# Substitutions in a minibinder against a cupin barrel protein

The target is a Cupin 2 conserved barrel domain protein from a mine drainage metagenome. Its binding site is a largely nonpolar surface formed by beta strands, together with a short helix and nearby loops.

Target sequence: MPFPPSVRSLPKTQLAGIDVYVHDDGRTQILFMELGKDRTEVVVPTHTHDVEWGIVVEGRIEMTIEGRTESHLAGATHLIPAHVPHSFRFTPGTSSVHYFIEKRVALPTSAPRP

Starting design, a helical minibinder of 93 residues: SRRELREYVAVLARIIIKQLAKATTQQQAINPAEFALKVLGDVSDDEEYRRGKRRVNAIIREFRRDPGMGPEEFARKRDEAVRILRGLVAQLD

A model of the two together, with the target as the first chain:
């Protein structure tokens, strides 16, 4: 799989039904996101937040930013400026990593199990 | 601990740098290099660390300024940026 084993030890949660492993250092969050190949596509609906940087590691995300849609494949990076409306459509089998200077998701109360 | 907090920054940085190393055009290299620098941030006050960041930023500016850069010069500067960024990541360990 695209992430090293240490990522699997992070607290696990969901964002729009996509599996998320969260590293939170109190100031930033790194979200390691995975949508399995046996799943259907998932839409993260239009929303805003502070700045987001990200990279697609495997698979594809269709990103709609201010009404314009771009296809991001493995290796593609993105920068979404603060408060710009955007949505994502994750294709099955997609893994990506997203970097935020804020608390983007709530931390779960227990660690994921192996 | 501070080492545990840095581990996942290093994981992300390594993922980004791997894609930078595969870049074959300046357009492909600019965003990954900027992202790596953003992720690495100001985690160290070391002079060598700061100098490395400044050099990678200078390379990014050259990629933006010179769209006609020859393939040998591009590859040399891309590889220099990769080498520097990997050194910065090593300081997180």
């Amino acid at each position: 799989m695209p992430f090293p084993p240490s990522v699997r030890s992070l607290p696990k949660t969901q964002l729009a039904g996509i599996d998320v492993y969260v590293h939170d250092d109190g100031r930033t969050q790194i979200l390691f996101m995975e949508l399995g190949k046996d799943r259907t596509e998932v839409v993260v609906p239009t929303h805003t937040h502070d700045v987001e940087w990200g990279i697609v590691v495997e698979g594809r995300i269709e990103m709609t930013i201010e009404g314009r849609t771009e296809s991001h494949l493995a290796g593609a990076t993105h920068l979404i400026p603060a408060h710009v409306p955007h949505s994502f459509r994750f294709t099955p089998g997609t893994s990506s990593v997203h970097y935020f200077i804020e608390k983007r998701v709530a931390l779960p109360t227990s660690a994921p199990r192996p | 601990s501070r080492r545990e907090l840095r581990e996942y920054v290093a994981v992300l940085a390594r993922i980004i740098i791997k894609q930078l190393a595969k870049a074959t055009t300046q357009q492909q290299a600019i965003n990954p290099a900027e992202f790596a620098l953003k992720v690495l941030g100001d985690v160290s006050d070391d002079e060598e660390y700061r100098r490395g960041k400044r050099r990678v930023n200078a390379i990014i500016r050259e990629f933006r300024r010179d769209p006609g850069m020859g393939p040998e010069e591009f590859a040399r500067k891309r590889d220099e940026a990769v080498r520097i960024l990997r050194g910065l990541v090593a300081q997180l360990d």

Binder helix 1 runs from target H23 past F32 to I55, while helix 2 lies against target W53, T77 and Y99. Each candidate is made from the baseline, the best design so far, and every substitution is in the binder. All structures, gains, losses and ties here are computed, not measured.

## 1. Positions 12, 19, 38 and 68

This candidate has L to I at position 12, Q to L at 19, K to Q at 38 and G to H at 68. Initially L12 touches target I30, V97 and Y99, Q19 touches target I55 and G75, and K38 touches target W53, Y99 and I101. G68 sits in a loop without lasting contact. As far as predicted binding goes, the set is strongly detrimental.

I12 trades target Y99 for F32, L19 adds target A74, and Q38 keeps only target W53. Losing two contacts with target Y99 may matter, but the four effects cannot be separated here.

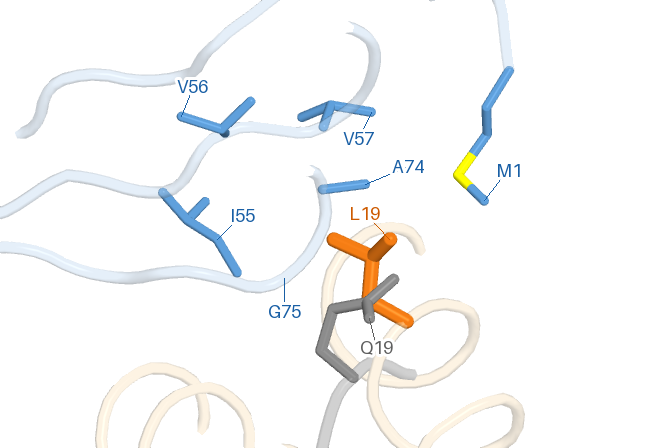
Q to L at position 19, with the old side chain in gray, the new one in orange, and target residues including I55, A74 and G75 in blue. Here and below, any dashes link polar atoms that lie close in one sampled model; the text goes by what most predictions agree on, which may be fewer bonds.

## 2. Position 12

Here L to I at position 12 stands alone, replacing the helix 1 leucine that rests on target I30, V97 and Y99. What happens to predicted binding is that it goes down sharply.

I12 keeps all three partners and adds target F32, so the contacts do not explain the loss. Isoleucine branches next to the backbone, which may suit the helix or this surface less well. This substitution alone could account for the result of candidate 1.

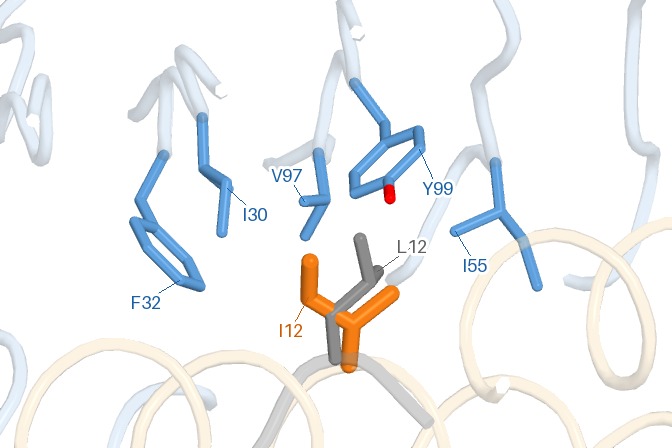
L to I at position 12, beside target I30, F32, V97 and Y99.

## 3. Position 19

The substitution is Q to F at position 19, where the helix 1 glutamine lies against target I55 and G75. It appears beneficial to predicted binding, and this candidate becomes the baseline.

F19 keeps both partners and reaches target V57 and A74. An aromatic ring probably covers this nonpolar patch better than a polar amide does. The gain comes even though binder L12 loses target I30 and binder E34 eases away from target W53.

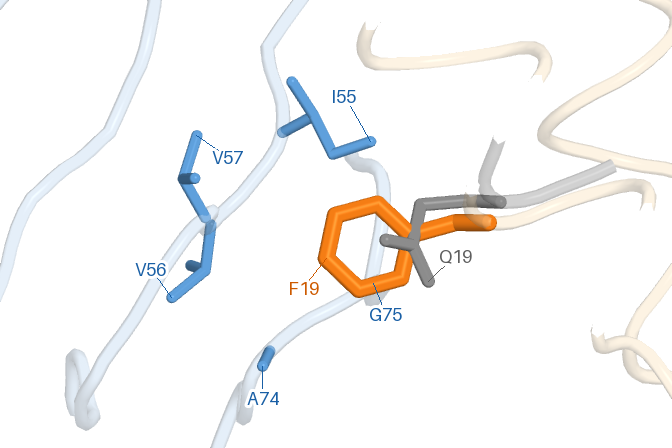
Q to F at position 19, beside target I55, V57, A74 and G75.

## 4. Positions 4, 19, 32 and 38

This candidate combines E to T at position 4, F to W at 19, P to L at 32 and K to F at 38. In the baseline, E4 grazes target H23, F19 covers the patch around target I55, P32 touches target T77, and K38 rests on target W53. Against the target, the variant shows essentially no change in predicted affinity and is not kept.

W19 loses target V57, while F38 adds target Y99 and I101. T4 and L32 have the same neighbors as their predecessors. The substitutions may each be tolerated, or gains and losses may cancel.

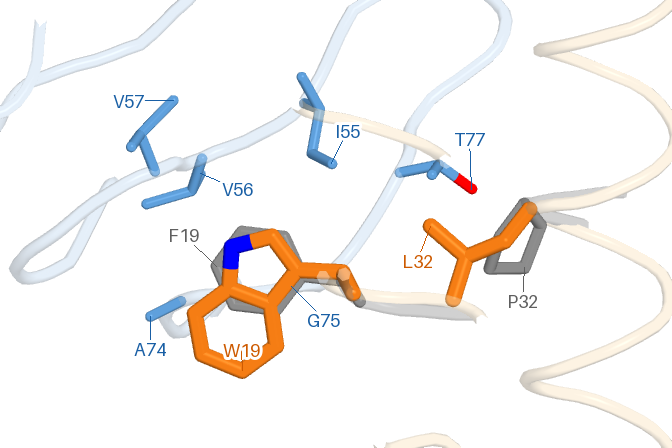
F to W at position 19 and P to L at 32, beside target I55, V57, A74, G75 and T77.

## 5. Position 7

E to S at position 7 replaces a helix 1 glutamate that hydrogen bonds to target S6. Modelled engagement of the target persists about unchanged, and the baseline stays.

S7 makes no lasting contact, which suggests that the hydrogen bond contributes little. Polar bonds often do when water can compete for both partners.

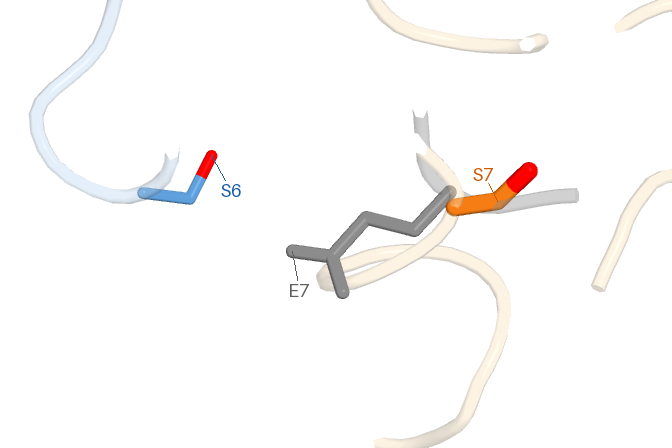
E to S at position 7, with target S6.

## 6. Positions 16, 19, 34 and 35

The substitutions are I to A at position 16, F to I at 19, E to A at 34 and F to Y at 35. I16 and E34 only brush target I55 and W53, respectively. F19 covers its patch, and F35 on helix 2 contacts target W53, G54, I55, T77 and Y99. For predicted binding, the combination is highly detrimental.

I19 no longer reaches target V57 or A74, Y35 loses target Y99, and A34 has no steady partner. Poorer coverage at 19 and a hydroxyl in mostly nonpolar surroundings at 35 are both plausible causes.

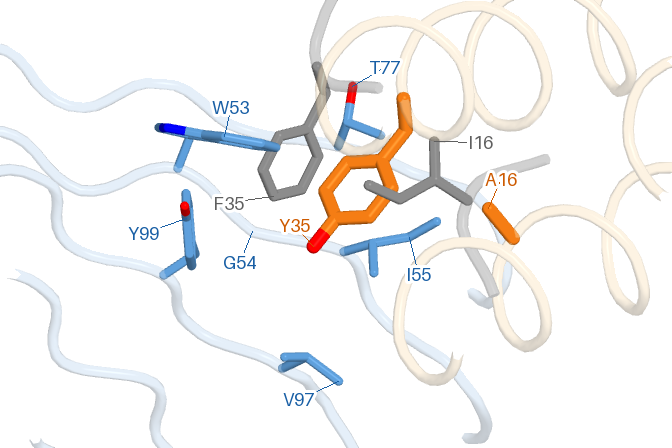
F to Y at position 35 and I to A at 16, beside target W53, G54, I55, T77 and Y99.

## 7. Positions 19, 32, 34 and 35

This candidate has F to W at position 19, P to A at 32, E to R at 34 and F to A at 35. The two phenylalanines share target I55, P32 touches target T77, and E34 skims target W53. Predicted binding goes down steeply.

The variant cannot be placed reliably on the target, so its contacts are unknown. W19 also occurs in the neutral candidate 4, which points suspicion toward helix 2, perhaps the loss of the large F35 ring.

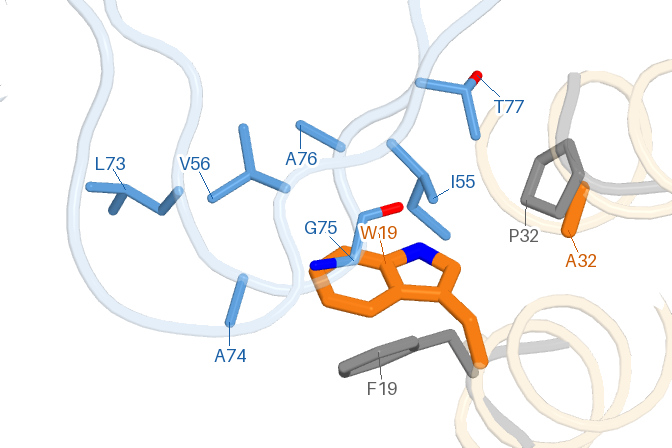
F to W at position 19 and P to A at 32, overlaid on the baseline pose near target I55, A74, G75 and T77.

## 8. Position 4

E to A at position 4 removes a charge early in helix 1, where glutamate only grazes target H23. The substitution appears inconsequential for predicted binding and is not carried forward.

A4 makes the same marginal contact. With threonine also present here in a neutral candidate, the position seems peripheral.

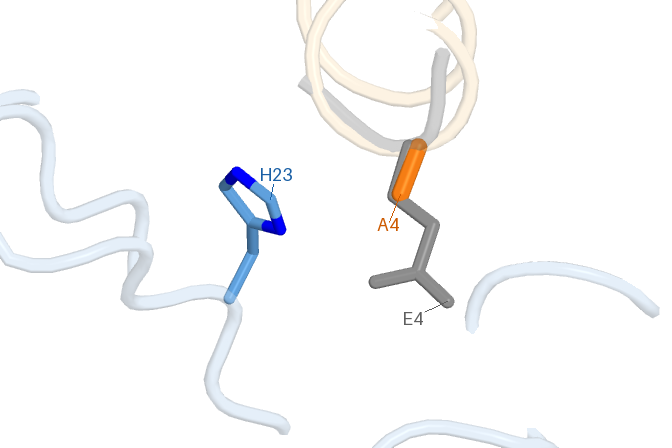
E to A at position 4, with target H23.

## 9. Positions 11, 12, 19 and 38

The substitutions are V to E at position 11, L to Y at 12, F to H at 19 and K to R at 38. V11 lies against target P4 and F32, L12 against target V97 and Y99, F19 on its patch, and K38 against target W53. The variant shows a large loss in predicted affinity.

No dependable arrangement of the complex emerges. Adding charge or polarity at three nonpolar contacts probably disrupts the binding face of helix 1, though no single substitution can be blamed.

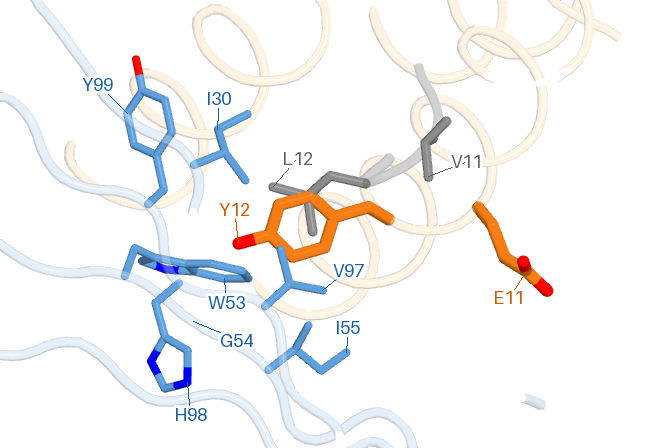
L to Y at position 12 and V to E at 11, with target I30, W53, I55, V97 and Y99.

## 10. Positions 5, 19, 35 and 38

This candidate carries L to V at position 5, F to V at 19, F to M at 35 and K to R at 38. L5 touches target T28, both phenylalanines contact target I55 and its surroundings, and K38 touches target W53. Modelled engagement of the target wanes greatly.

V19 retains only target V57, and M35 only target W53 and T77. V5 just brushes target D25, while R38 stays on target W53. Removing both rings from target I55 is a likely contributor.

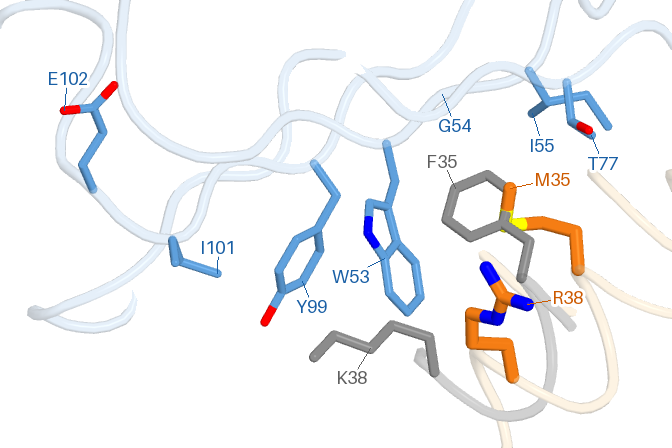
F to M at position 35 and K to R at 38, beside target W53, I55, T77 and Y99.

## 11. Positions 3, 32, 38 and 50

The substitutions are R to E at position 3, P to L at 32, K to V at 38 and R to Y at 50. P32 touches target T77 and K38 touches target W53, while R3 in helix 1 and R50 in helix 3 have no steady partners. As far as predicted binding goes, the set is beneficial, and all four join F19 in the baseline.

L32 and V38 keep the same partners, and E3 and Y50 gain none. The new contacts arise elsewhere: binder V11 reaches target V7, and binder D42 forms a salt bridge with target R27 and a hydrogen bond with target T28. Replacing proline may let helix 2 settle differently, and shedding positive charge may ease the approach to target R27. Neither idea is tested alone, and L32 also occurs in the neutral candidate 4.

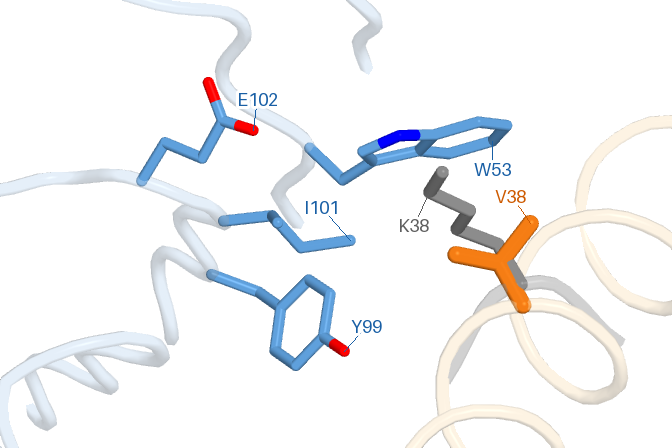
K to V at position 38, beside target W53, Y99 and I101.

## 12. Positions 9, 11, 19 and 39

This candidate has V to I at position 9, V to Y at 11, F to V at 19 and V to A at 39. V9 skims target I30, V11 touches target P4, V7 and F32, F19 covers its patch, and V39 rests on target Y99. Predicted binding falls a long way.

V19 keeps only target G75, and A39 hardly reaches target Y99. Y11 swaps target V7 for F3, and binder Y8 loses its hydrogen bond to target S6. The smaller side chains may leave gaps, while the bulky tyrosine may nudge helix 1.

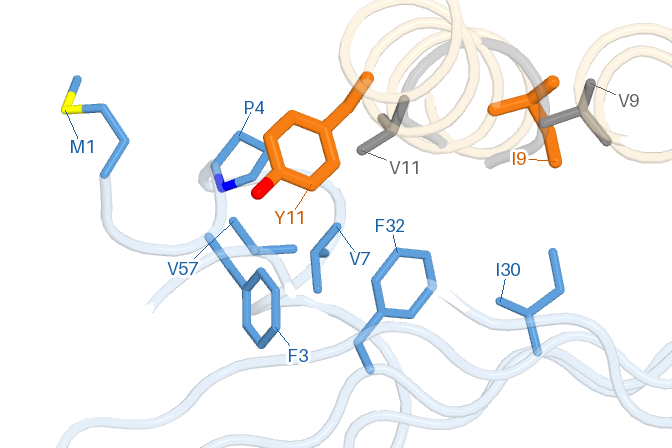
V to Y at position 11 and V to I at 9, beside target F3, P4, V7, I30 and F32.

## 13. Position 5

L to K at position 5 puts a positive charge where the helix 1 leucine touches target T28. It appears to make little difference to predicted binding, so L5 stays.

K5 lies against target H23 and D25, forming a salt bridge with that aspartate and a hydrogen bond with target T28. Binder V11 loses target V7. The cost of stripping water from charged groups may offset the new bonds.

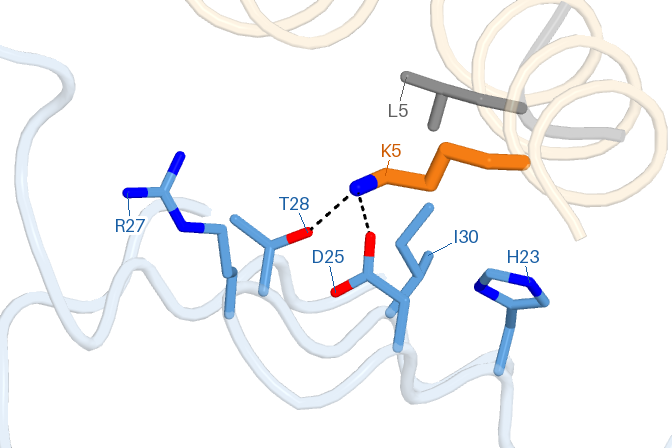
L to K at position 5, beside target H23, D25 and T28.

## 14. Position 7

E to D at position 7 shortens a side chain that, in this baseline, only brushes target S6. The variant shows no real change in computed affinity and is not adopted.

D7 has no lasting contact, and binder D42 picks up target I101. As with serine in candidate 5, the result suggests that little depends on position 7.

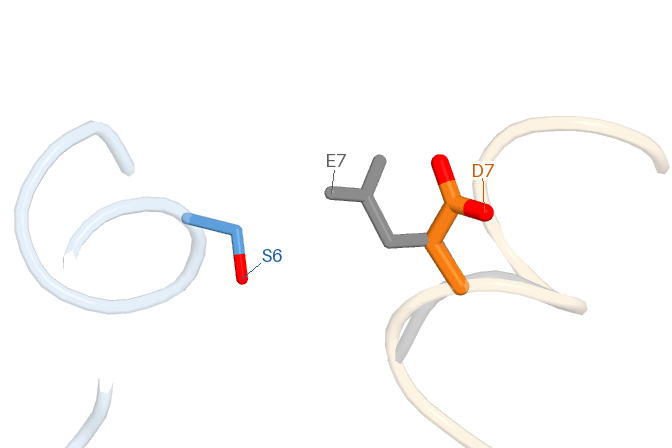
E to D at position 7, with target S6.

## 15. Position 8

Y to F at position 8 removes a hydroxyl from helix 1. Y8 hydrogen bonds to the backbone of target S6 and nestles among target S6, V7, L10, H23 and F32. Predicted engagement of the target holds about steady, and Y8 is retained.

F8 loses the hydrogen bond but keeps every packing partner, so the ring probably supplies most of what this position contributes.

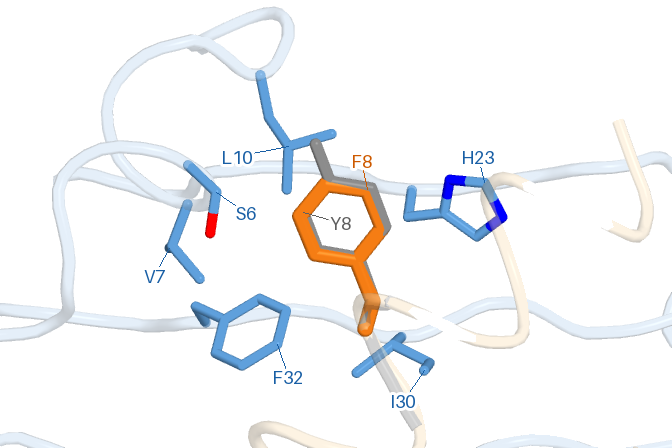
Y to F at position 8, beside target S6, V7, L10, H23 and F32.

## 16. Positions 8, 12, 19 and 38

The substitutions are Y to T at position 8, L to F at 12, F to L at 19 and V to A at 38. Y8 fills the niche just described, L12 touches target V97 and Y99, F19 covers its patch, and V38 touches target W53. In terms of predicted binding, the set is severely detrimental.

T8 keeps only target H23 and F32, and L19 loses target V57 and A74. F12 adds target I30, while A38 stays on target W53. Lost ring contacts at 8 and 19 are a likely cause, although crowding at 12 may also contribute.

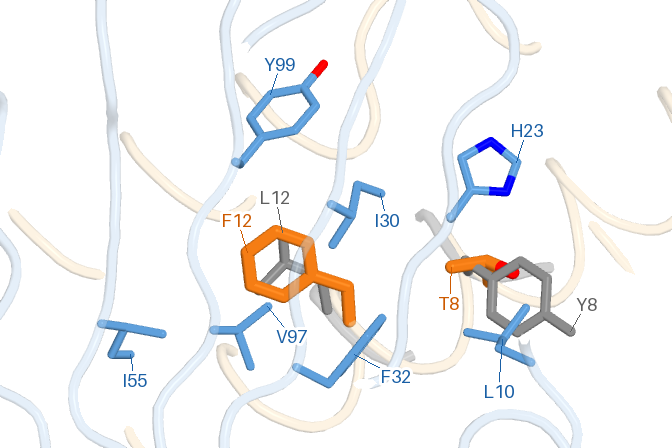
Y to T at position 8 and L to F at 12, beside target L10, H23, I30, F32, V97 and Y99.

## 17. Positions 7, 19, 38 and 42

This candidate has E to R at position 7, F to D at 19, V to I at 38 and D to N at 42. E7 grazes target S6, F19 covers its patch, V38 touches target W53, and D42 bonds with target R27, T28 and Y99. Predicted binding goes down markedly.

The binder shifts to a different pose, where D19 only brushes target T77 and the other new residues make no lasting contact. Placing a carboxylate at the nonpolar patch and removing the salt bridge could each undermine the original arrangement.

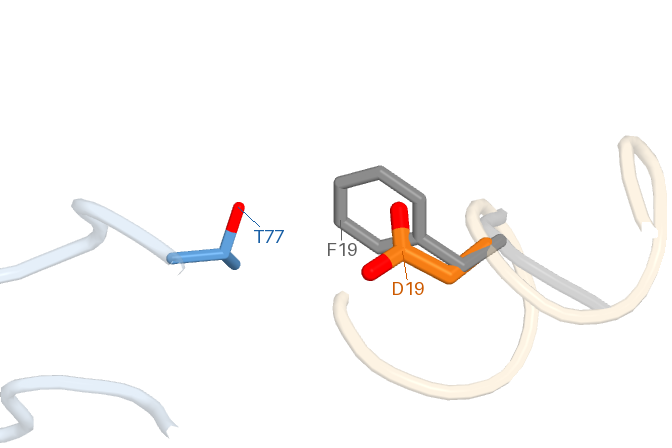
F to D at position 19, with the baseline binder overlaid on the variant's pose near target T77.

## The resulting design

The best design is candidate 11, whose predicted binding is far better than that of the start. It carries Q to F at position 19, R to E at 3, P to L at 32, K to V at 38 and R to Y at 50, and its interface is modelled with confidence.

Final sequence: SREELREYVAVLARIIIKFLAKATTQQQAINLAEFALVVLGDVSDDEEYYRGKRRVNAIIREFRRDPGMGPEEFARKRDEAVRILRGLVAQLD

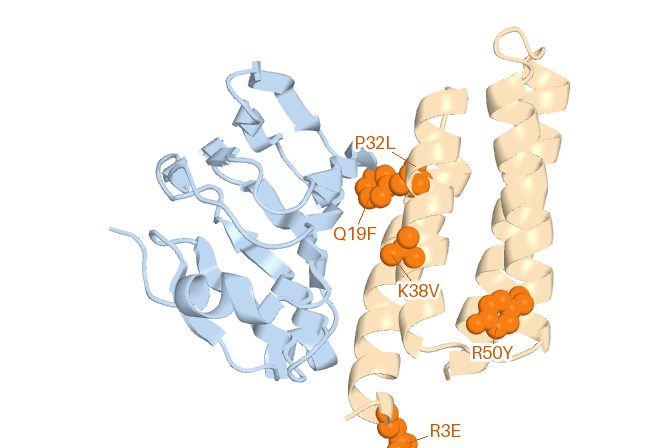
The whole final complex, with the target in pale blue, the binder in pale orange, and side chains that differ from the start as orange spheres.

## What the target wants from a binder

The predictions favor a nonpolar face spread over two helices. The clearest preferences, each tested alone, are phenylalanine over glutamine at binder position 19, covering target I55, V57, A74 and G75, and leucine over isoleucine at 12, against target V97 and Y99. Position 8 accepts tyrosine or phenylalanine, and binder V11 and I15 complete the helix 1 surface.

On helix 2, the evidence comes from combined substitutions and is less certain. The favored design has F35 against target W53, G54, I55 and Y99, supported by nonpolar residues at 32, 38 and 39, with D42 paired to target R27. Binder positions 4, 5 and 7 tolerate the single substitutions tried, and an extra polar bond at 5 brings no predicted gain.

The predictions argue against isoleucine at 12 and, more tentatively, against giving up the rings at 8, 19 and 35 or putting charged and polar groups into the nonpolar face.